The antibody fragment covered a patch of the YdhG-like domain-containing protein made mostly of strands and loops. This surface included the target's N-terminal segment, a loop bearing a tyrosine and a glutamine, a group of hydrophobic strand residues, and an arginine on a helix. Every structure and every effect on binding described here was predicted by computation rather than measured.

Target sequence: MAAPTSVEDYLAALPEGSRAALEKLRKTIKAAAPEATETISYQMPAFKDHGRLLVAYAAFKHHCSLFPASGAVIEALGEELRPYFTGKGTIRFHGDKPLPAALVEKVVKARLEENAARSRR

Starting antibody Fv: VH: EVQLVQSGAEVKKPGESLKISCKGSGYSSEDLVIGWVRQMPGKGLEWMGIIIALLDFIRYSPSFQGQVTISADKSISTAYLQWSSLKASDTAMYYCARLWSTGGSGNYFGYWGQGTLVTVSS VL: QSVLTQPPSVSGAPGQRVTISCTGSSSYFGAGRAVHWYQQLPGTAPKLLIYGNNKRPSGVPDRFSGSKSGTSASLAITGLQSEDEADYYCQSFDYLEFPIVFGGGTKLTVL

Residues are numbered sequentially along each chain, not by an antibody convention. At the start, heavy-chain Val33, Ile52, Arg98 and Ser101 surrounded target Tyr42, while heavy-chain Leu55 and Phe57 lay against target Phe67. The light chain reached the target's N-terminus and Gln43. Each candidate was made from and compared with the baseline, meaning the best design so far.

The first candidate, light-chain R33F/L96I, left predicted binding unchanged. In CDR-L1, Arg33 had only grazed target Met1, whereas phenylalanine rested on target Ala3. In CDR-L3, isoleucine gave up the contact that Leu96 had made with target Met1. One small nonpolar contact may have offset the other, and the starting design remained the baseline.

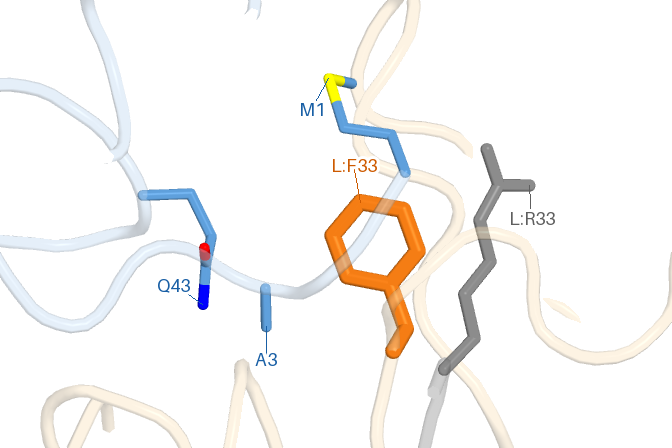
Light-chain R33F is shown with the old side chain in gray, the new one in orange, and target Met1, Ala3 and Gln43 in blue. Dashes in these pictures mark polar contacts in a single prediction; the text follows the consensus of the predictions, so the two can differ.

With heavy-chain D31M/S101I, the modelled interaction got weaker. Ser101 in CDR-H3 had hydrogen-bonded to the backbone of target Tyr42; isoleucine touched target Tyr42 and Gln43 but had no hydroxyl to offer. Heavy-chain Arg98 also lost its bond to that tyrosine, and Met31 in CDR-H1 found no lasting partner. The lost hydrogen bonds probably outweighed the added packing.

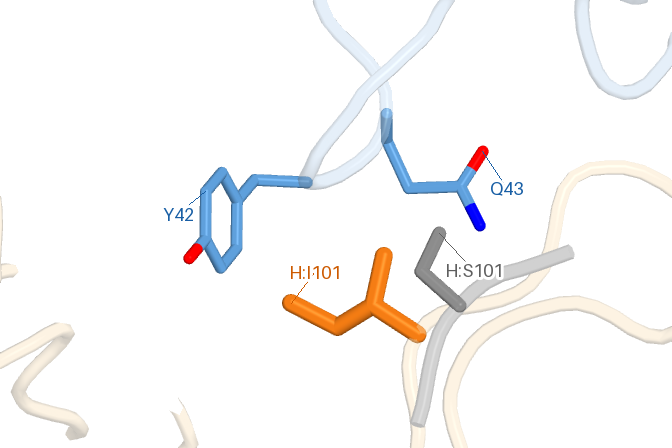
Heavy-chain S101I is shown beside target Tyr42 and Gln43.

Heavy-chain L55T sharply reduced predicted binding. Leu55 in CDR-H2 had pressed against target Phe67, and the threonine variant could not be placed reliably on the target. A short, polar side chain was presumably a poor substitute for leucine on this hydrophobic surface.

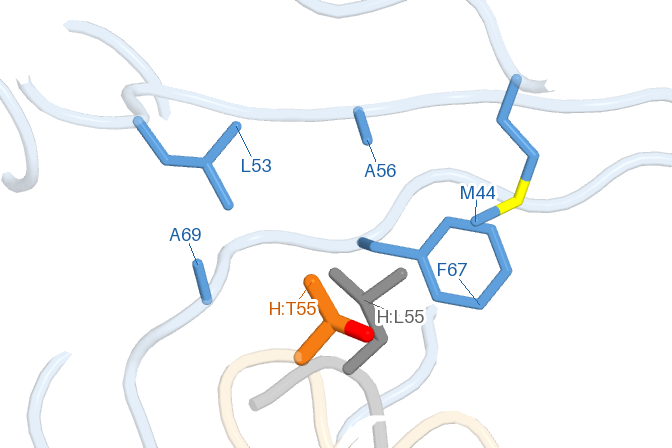
Heavy-chain L55T appears with target Met44, Leu53, Ala56, Phe67 and Ala69.

Heavy-chain L55W/L99Y weakened the modelled interaction. Leu55 had contacted target Phe67, and Leu99 in CDR-H3 had brushed target Tyr42. With both enlarged, the binding arrangement was too uncertain to assign contacts. Crowding was a plausible cause, but either edit could have been responsible.

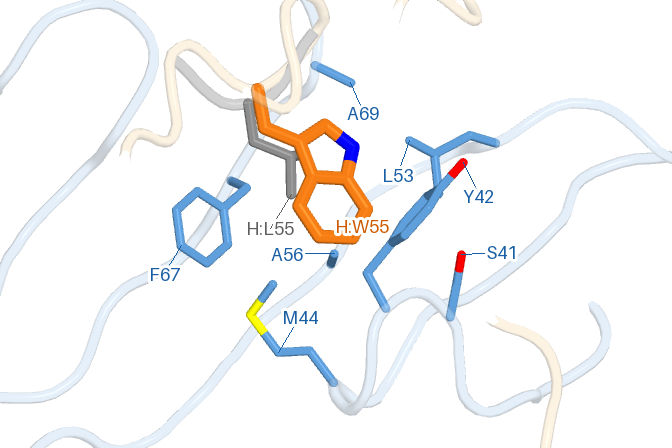
Heavy-chain L55W is drawn among target residues including Met44, Leu53 and Phe67.

Heavy-chain V33A improved predicted binding and entered the baseline. This CDR-H1 position touched target Tyr42 both before and after the edit. Elsewhere, heavy-chain Leu55 gained contact with target Leu53, and heavy-chain Asp56 left target Lys88. Removing two methyl groups may have let the loops settle more comfortably around the tyrosine.

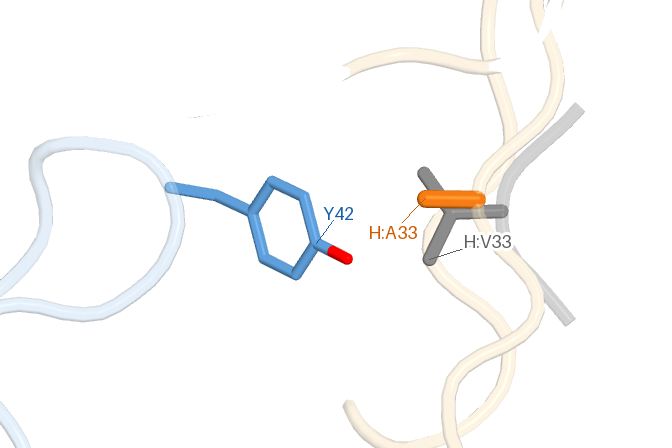
Heavy-chain V33A is shown next to target Tyr42.

Light-chain A34P strengthened the modelled interaction and was carried forward. Alanine at this CDR-L1 position had made no consistent contact, but proline lay against target Ala3. Its ring offered more nonpolar surface to that small methyl side chain, and may also have steadied the loop.

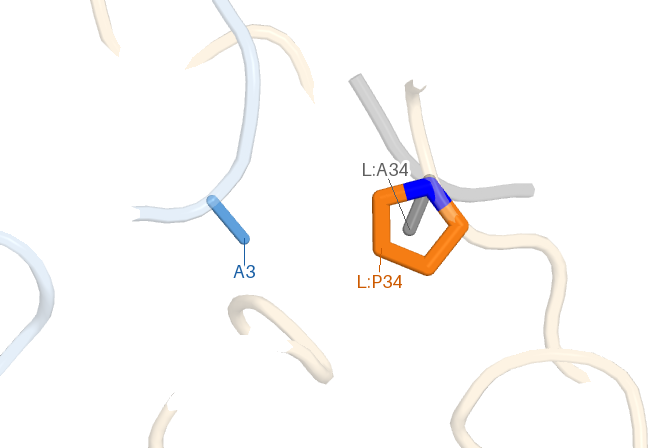
Light-chain A34P is shown with target Ala3.

For heavy-chain D56S/G104S, predicted binding was reduced. Position 56 in CDR-H2 touched target Gly89 with either side chain, while position 104 in CDR-H3 lost only a faint contact with target Pro4. These contacts did not explain the result. Losing aspartate's charge or glycine's backbone freedom might have mattered.

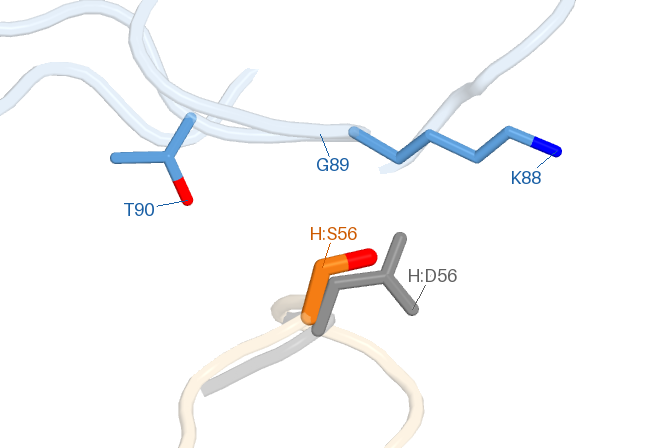
Heavy-chain D56S appears beside target Lys88, Gly89 and Thr90.

Heavy-chain R98Q made no appreciable difference to predicted binding and was not kept. Glutamine dropped the hydrogen bond from this CDR-H3 position to target Tyr42, and one that heavy-chain Asp31 had by then formed to the same tyrosine also disappeared. However, heavy-chain Ser101 gained a bond to the tyrosine's backbone, and the backbone of heavy-chain Thr102 gained one to target Gln43. The polar network apparently compensated by rearranging.

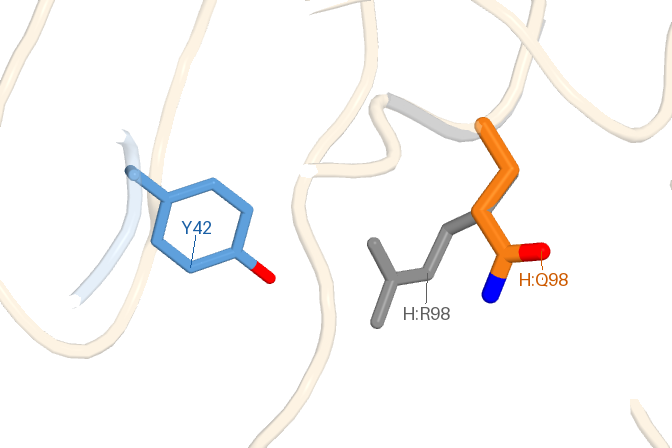
Heavy-chain R98Q is drawn with target Tyr42.

With heavy-chain L54E/G103L, the modelled interaction got stronger, and this candidate became the baseline. Gly103 in CDR-H3 had only skimmed target Pro4 and Thr5, whereas leucine made close contact with target Thr5 and Ile40. Neighbouring heavy-chain Gly104 gained a backbone-to-backbone hydrogen bond with target Pro4, and Glu54 in CDR-H2 retained the contact with target Leu53. The new hydrophobic packing was an attractive explanation, although neither edit was tested alone.

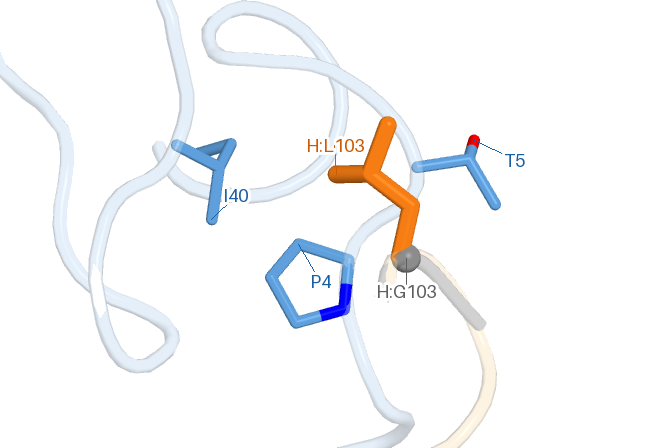
Heavy-chain G103L is shown with target Pro4, Thr5 and Ile40.

Heavy-chain L55F/G104S reduced predicted binding. Leu55 had touched target Leu53 and Phe67, and phenylalanine additionally reached target Ser41, Tyr42, Met44 and Ala56. In CDR-H3, though, Ser104 lost the backbone bond to target Pro4, and Ser101 lost its bonds to the backbone of target Tyr42 and Gln43. G104S had now appeared in two candidates with reduced predicted binding, suggesting that the loop needed glycine there.

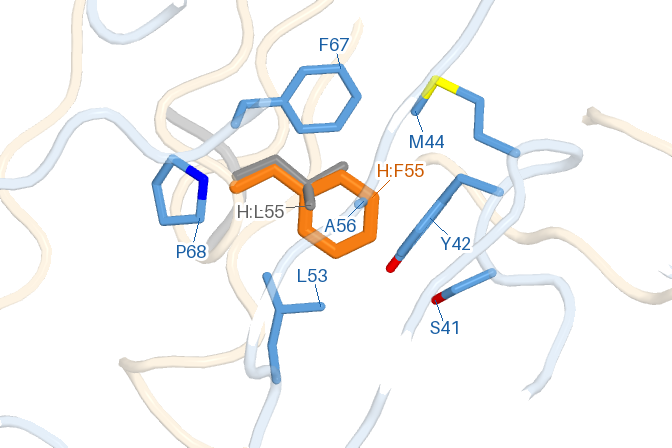
Heavy-chain L55F appears among target residues including Tyr42, Met44, Leu53 and Phe67.

Heavy-chain L55F/light-chain P99L improved predicted binding, and both edits joined the baseline. The phenylalanine made the same broad contacts, this time with heavy-chain Gly104 preserved, and heavy-chain Glu54 gained a hydrogen bond to the backbone of target Leu53. Light-chain position 99 in CDR-L3 had no persistent target contact either way. Its neighbour Phe98, however, now met target Met44 and Phe60, while heavy-chain Phe57 left the latter. Replacing proline may have helped indirectly by reshaping CDR-L3, so the gain could not be assigned to one edit.

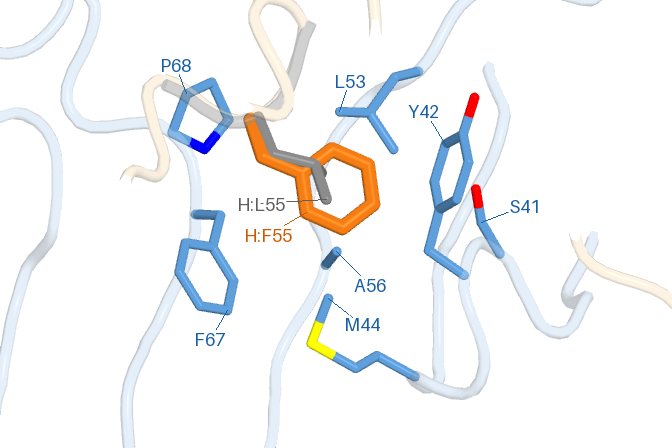
Heavy-chain L55F is drawn with target residues including Ser41, Met44, Ala56 and Phe67.

After light-chain R33M, predicted binding was unchanged, and so was the baseline. Arginine and methionine each made only glancing contact with target Met1. Together with the earlier phenylalanine variant, this suggested a peripheral position with little preference for charge or shape.

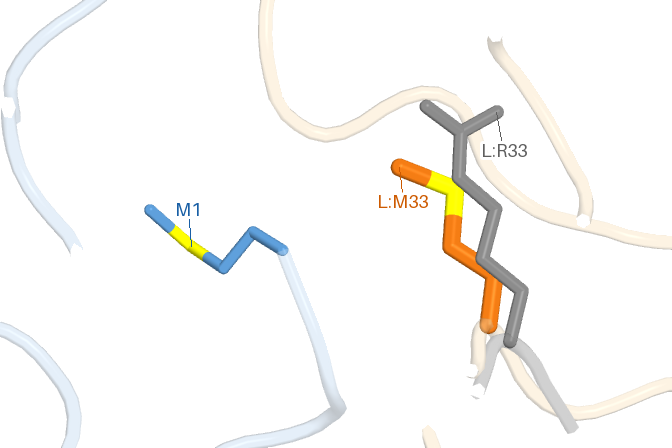
Light-chain R33M is shown near target Met1.

Heavy-chain A33D made the modelled interaction weaker. Aspartate kept alanine's contact with target Tyr42 and added a hydrogen bond to it, but heavy-chain Asp31 and Arg98 both lost theirs. Heavy-chain Asn107 also lost contact with target Gln43. Burying a charge is costly, and this one seemed to disrupt an existing network at a site where alanine had already outperformed the larger valine.

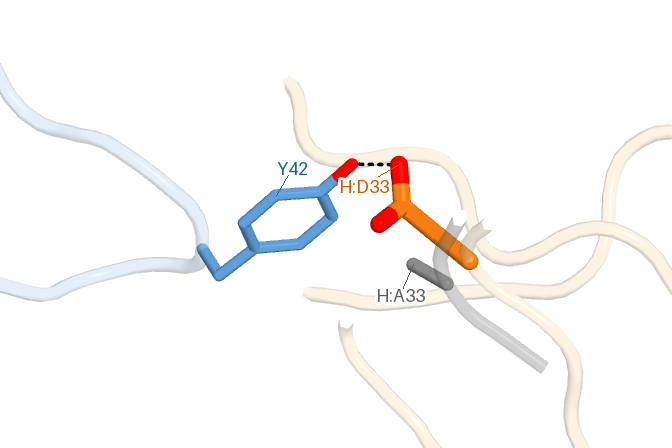
Heavy-chain A33D appears beside target Tyr42.

Heavy-chain F55K/L99Q greatly reduced predicted binding. Phe55 in CDR-H2 had nestled among target residues including Met44, Leu53 and Phe67, and Leu99 in CDR-H3 had leaned on target Tyr42. No dependable arrangement of the complex emerged for the variant, so its contacts were unknown. A charged lysine on a hydrophobic surface was a likely cause, in keeping with the earlier threonine result, but the polar glutamine could also have contributed.

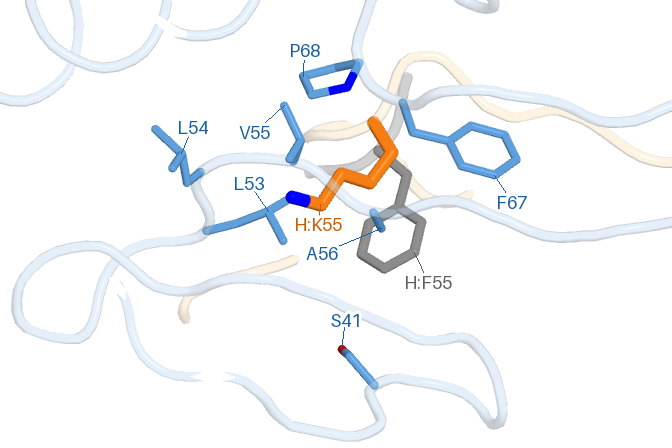
Heavy-chain F55K is laid onto the earlier design's pose, among target residues including Leu53, Ala56 and Phe67.

With heavy-chain T102S, predicted binding held level, and the edit was not carried forward. Both residues hydrogen-bonded to target Gln43 through the CDR-H3 backbone, which probably explained why threonine's methyl group was dispensable.

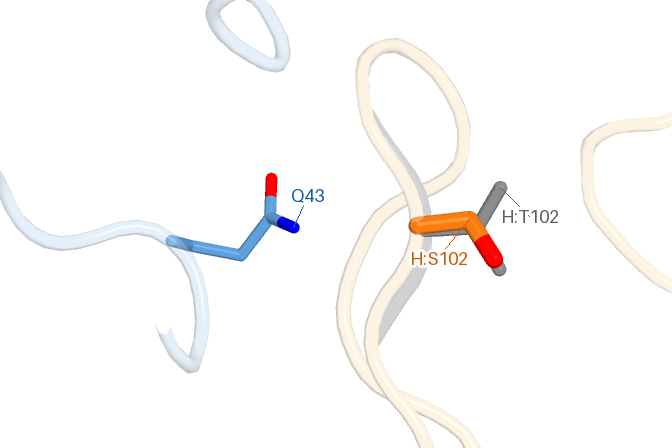
Heavy-chain T102S is shown beside target Gln43.

Light-chain A31F left the modelled interaction about as strong as before, so alanine stayed in the baseline. Ala31 in CDR-L1 had rested on target Met1 and shared a backbone-to-backbone hydrogen bond with target Ala2. Phenylalanine, despite its size, only brushed those two residues. That the loss cost so little suggested that the very tip of the target's chain contributed little.

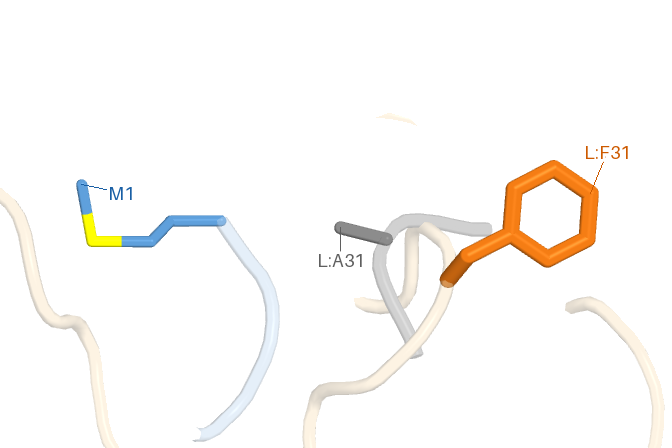
Light-chain A31F is drawn near target Met1.

For heavy-chain F55L/light-chain L96V, predicted binding was essentially unchanged, and neither edit was kept. Leucine in CDR-H2 retained only the contacts with target Leu53 and Phe67, and heavy-chain Glu54 lost its bond to the backbone of target Leu53. In CDR-L3, valine preserved the backbone hydrogen bond with target Lys61 and added packing against that residue. Either this made up for the missing ring, or phenylalanine had offered little advantage over leucine.

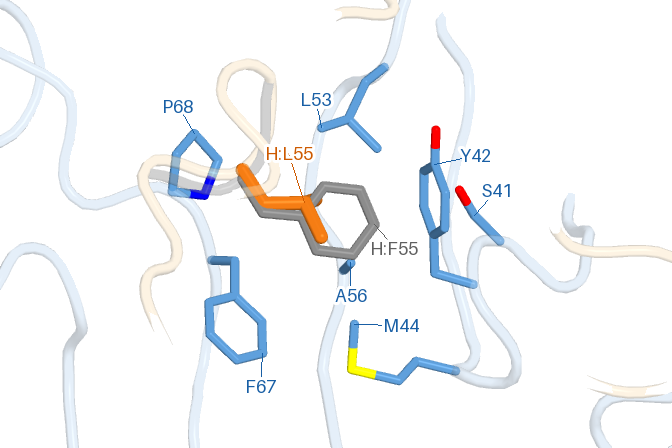
Heavy-chain F55L appears with target residues including Tyr42, Met44, Leu53 and Phe67.

The best design overall carried heavy-chain V33A/L54E/L55F/G103L and light-chain A34P/P99L. Its predicted binding was greatly improved over the start, and its interface was modelled with confidence.

Final antibody Fv: VH: EVQLVQSGAEVKKPGESLKISCKGSGYSSEDLAIGWVRQMPGKGLEWMGIIIAEFDFIRYSPSFQGQVTISADKSISTAYLQWSSLKASDTAMYYCARLWSTLGSGNYFGYWGQGTLVTVSS VL: QSVLTQPPSVSGAPGQRVTISCTGSSSYFGAGRPVHWYQQLPGTAPKLLIYGNNKRPSGVPDRFSGSKSGTSASLAITGLQSEDEADYYCQSFDYLEFLIVFGGGTKLTVL

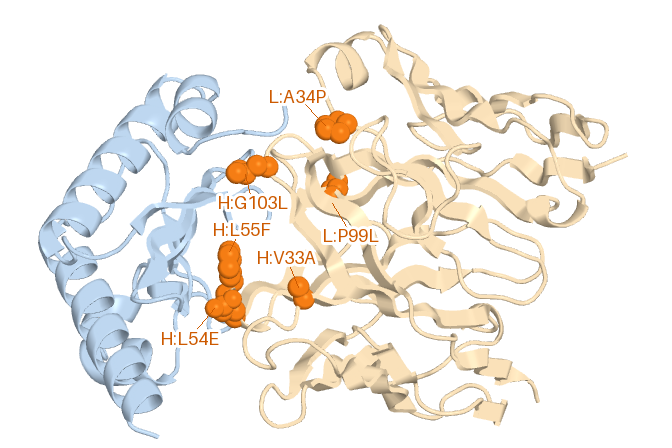
The whole final complex is shown with the target in pale blue, the binder in pale orange, and the side chains that differ from the start as orange spheres.

Taken together, the predictions favored a binder that enclosed target Tyr42 and Gln43. Around the tyrosine, that meant a small, nonpolar alanine at heavy-chain position 33, alongside heavy-chain Ile52 and Leu99. Heavy-chain Asp31, Arg98, Ser101 and Asn107 and the CDR-H3 backbone supplied hydrogen bonds to this target loop, although Arg98 could give way to glutamine. Further out, heavy-chain Glu30 formed salt bridges with target Arg52 and Arg118, but it was never varied.

The target's hydrophobic surface around Leu53 and Phe67 was best matched in the models by phenylalanine or leucine at heavy-chain position 55. Near the target's N-terminus, the predictions favored proline at light-chain position 34, and a CDR-H3 with leucine at position 103 followed by glycine. Light-chain Phe98 covered target Met44 and Phe60, possibly helped by leucine in place of the adjacent proline, while light-chain positions 31 and 33 tolerated change.

The changes to avoid, on these predictions, were above all a polar or charged side chain at heavy-chain position 55, and also a larger or charged one at heavy-chain position 33. Heavy-chain L55W, S101I and G104S looked unfavorable as well, though each was tried only alongside another edit.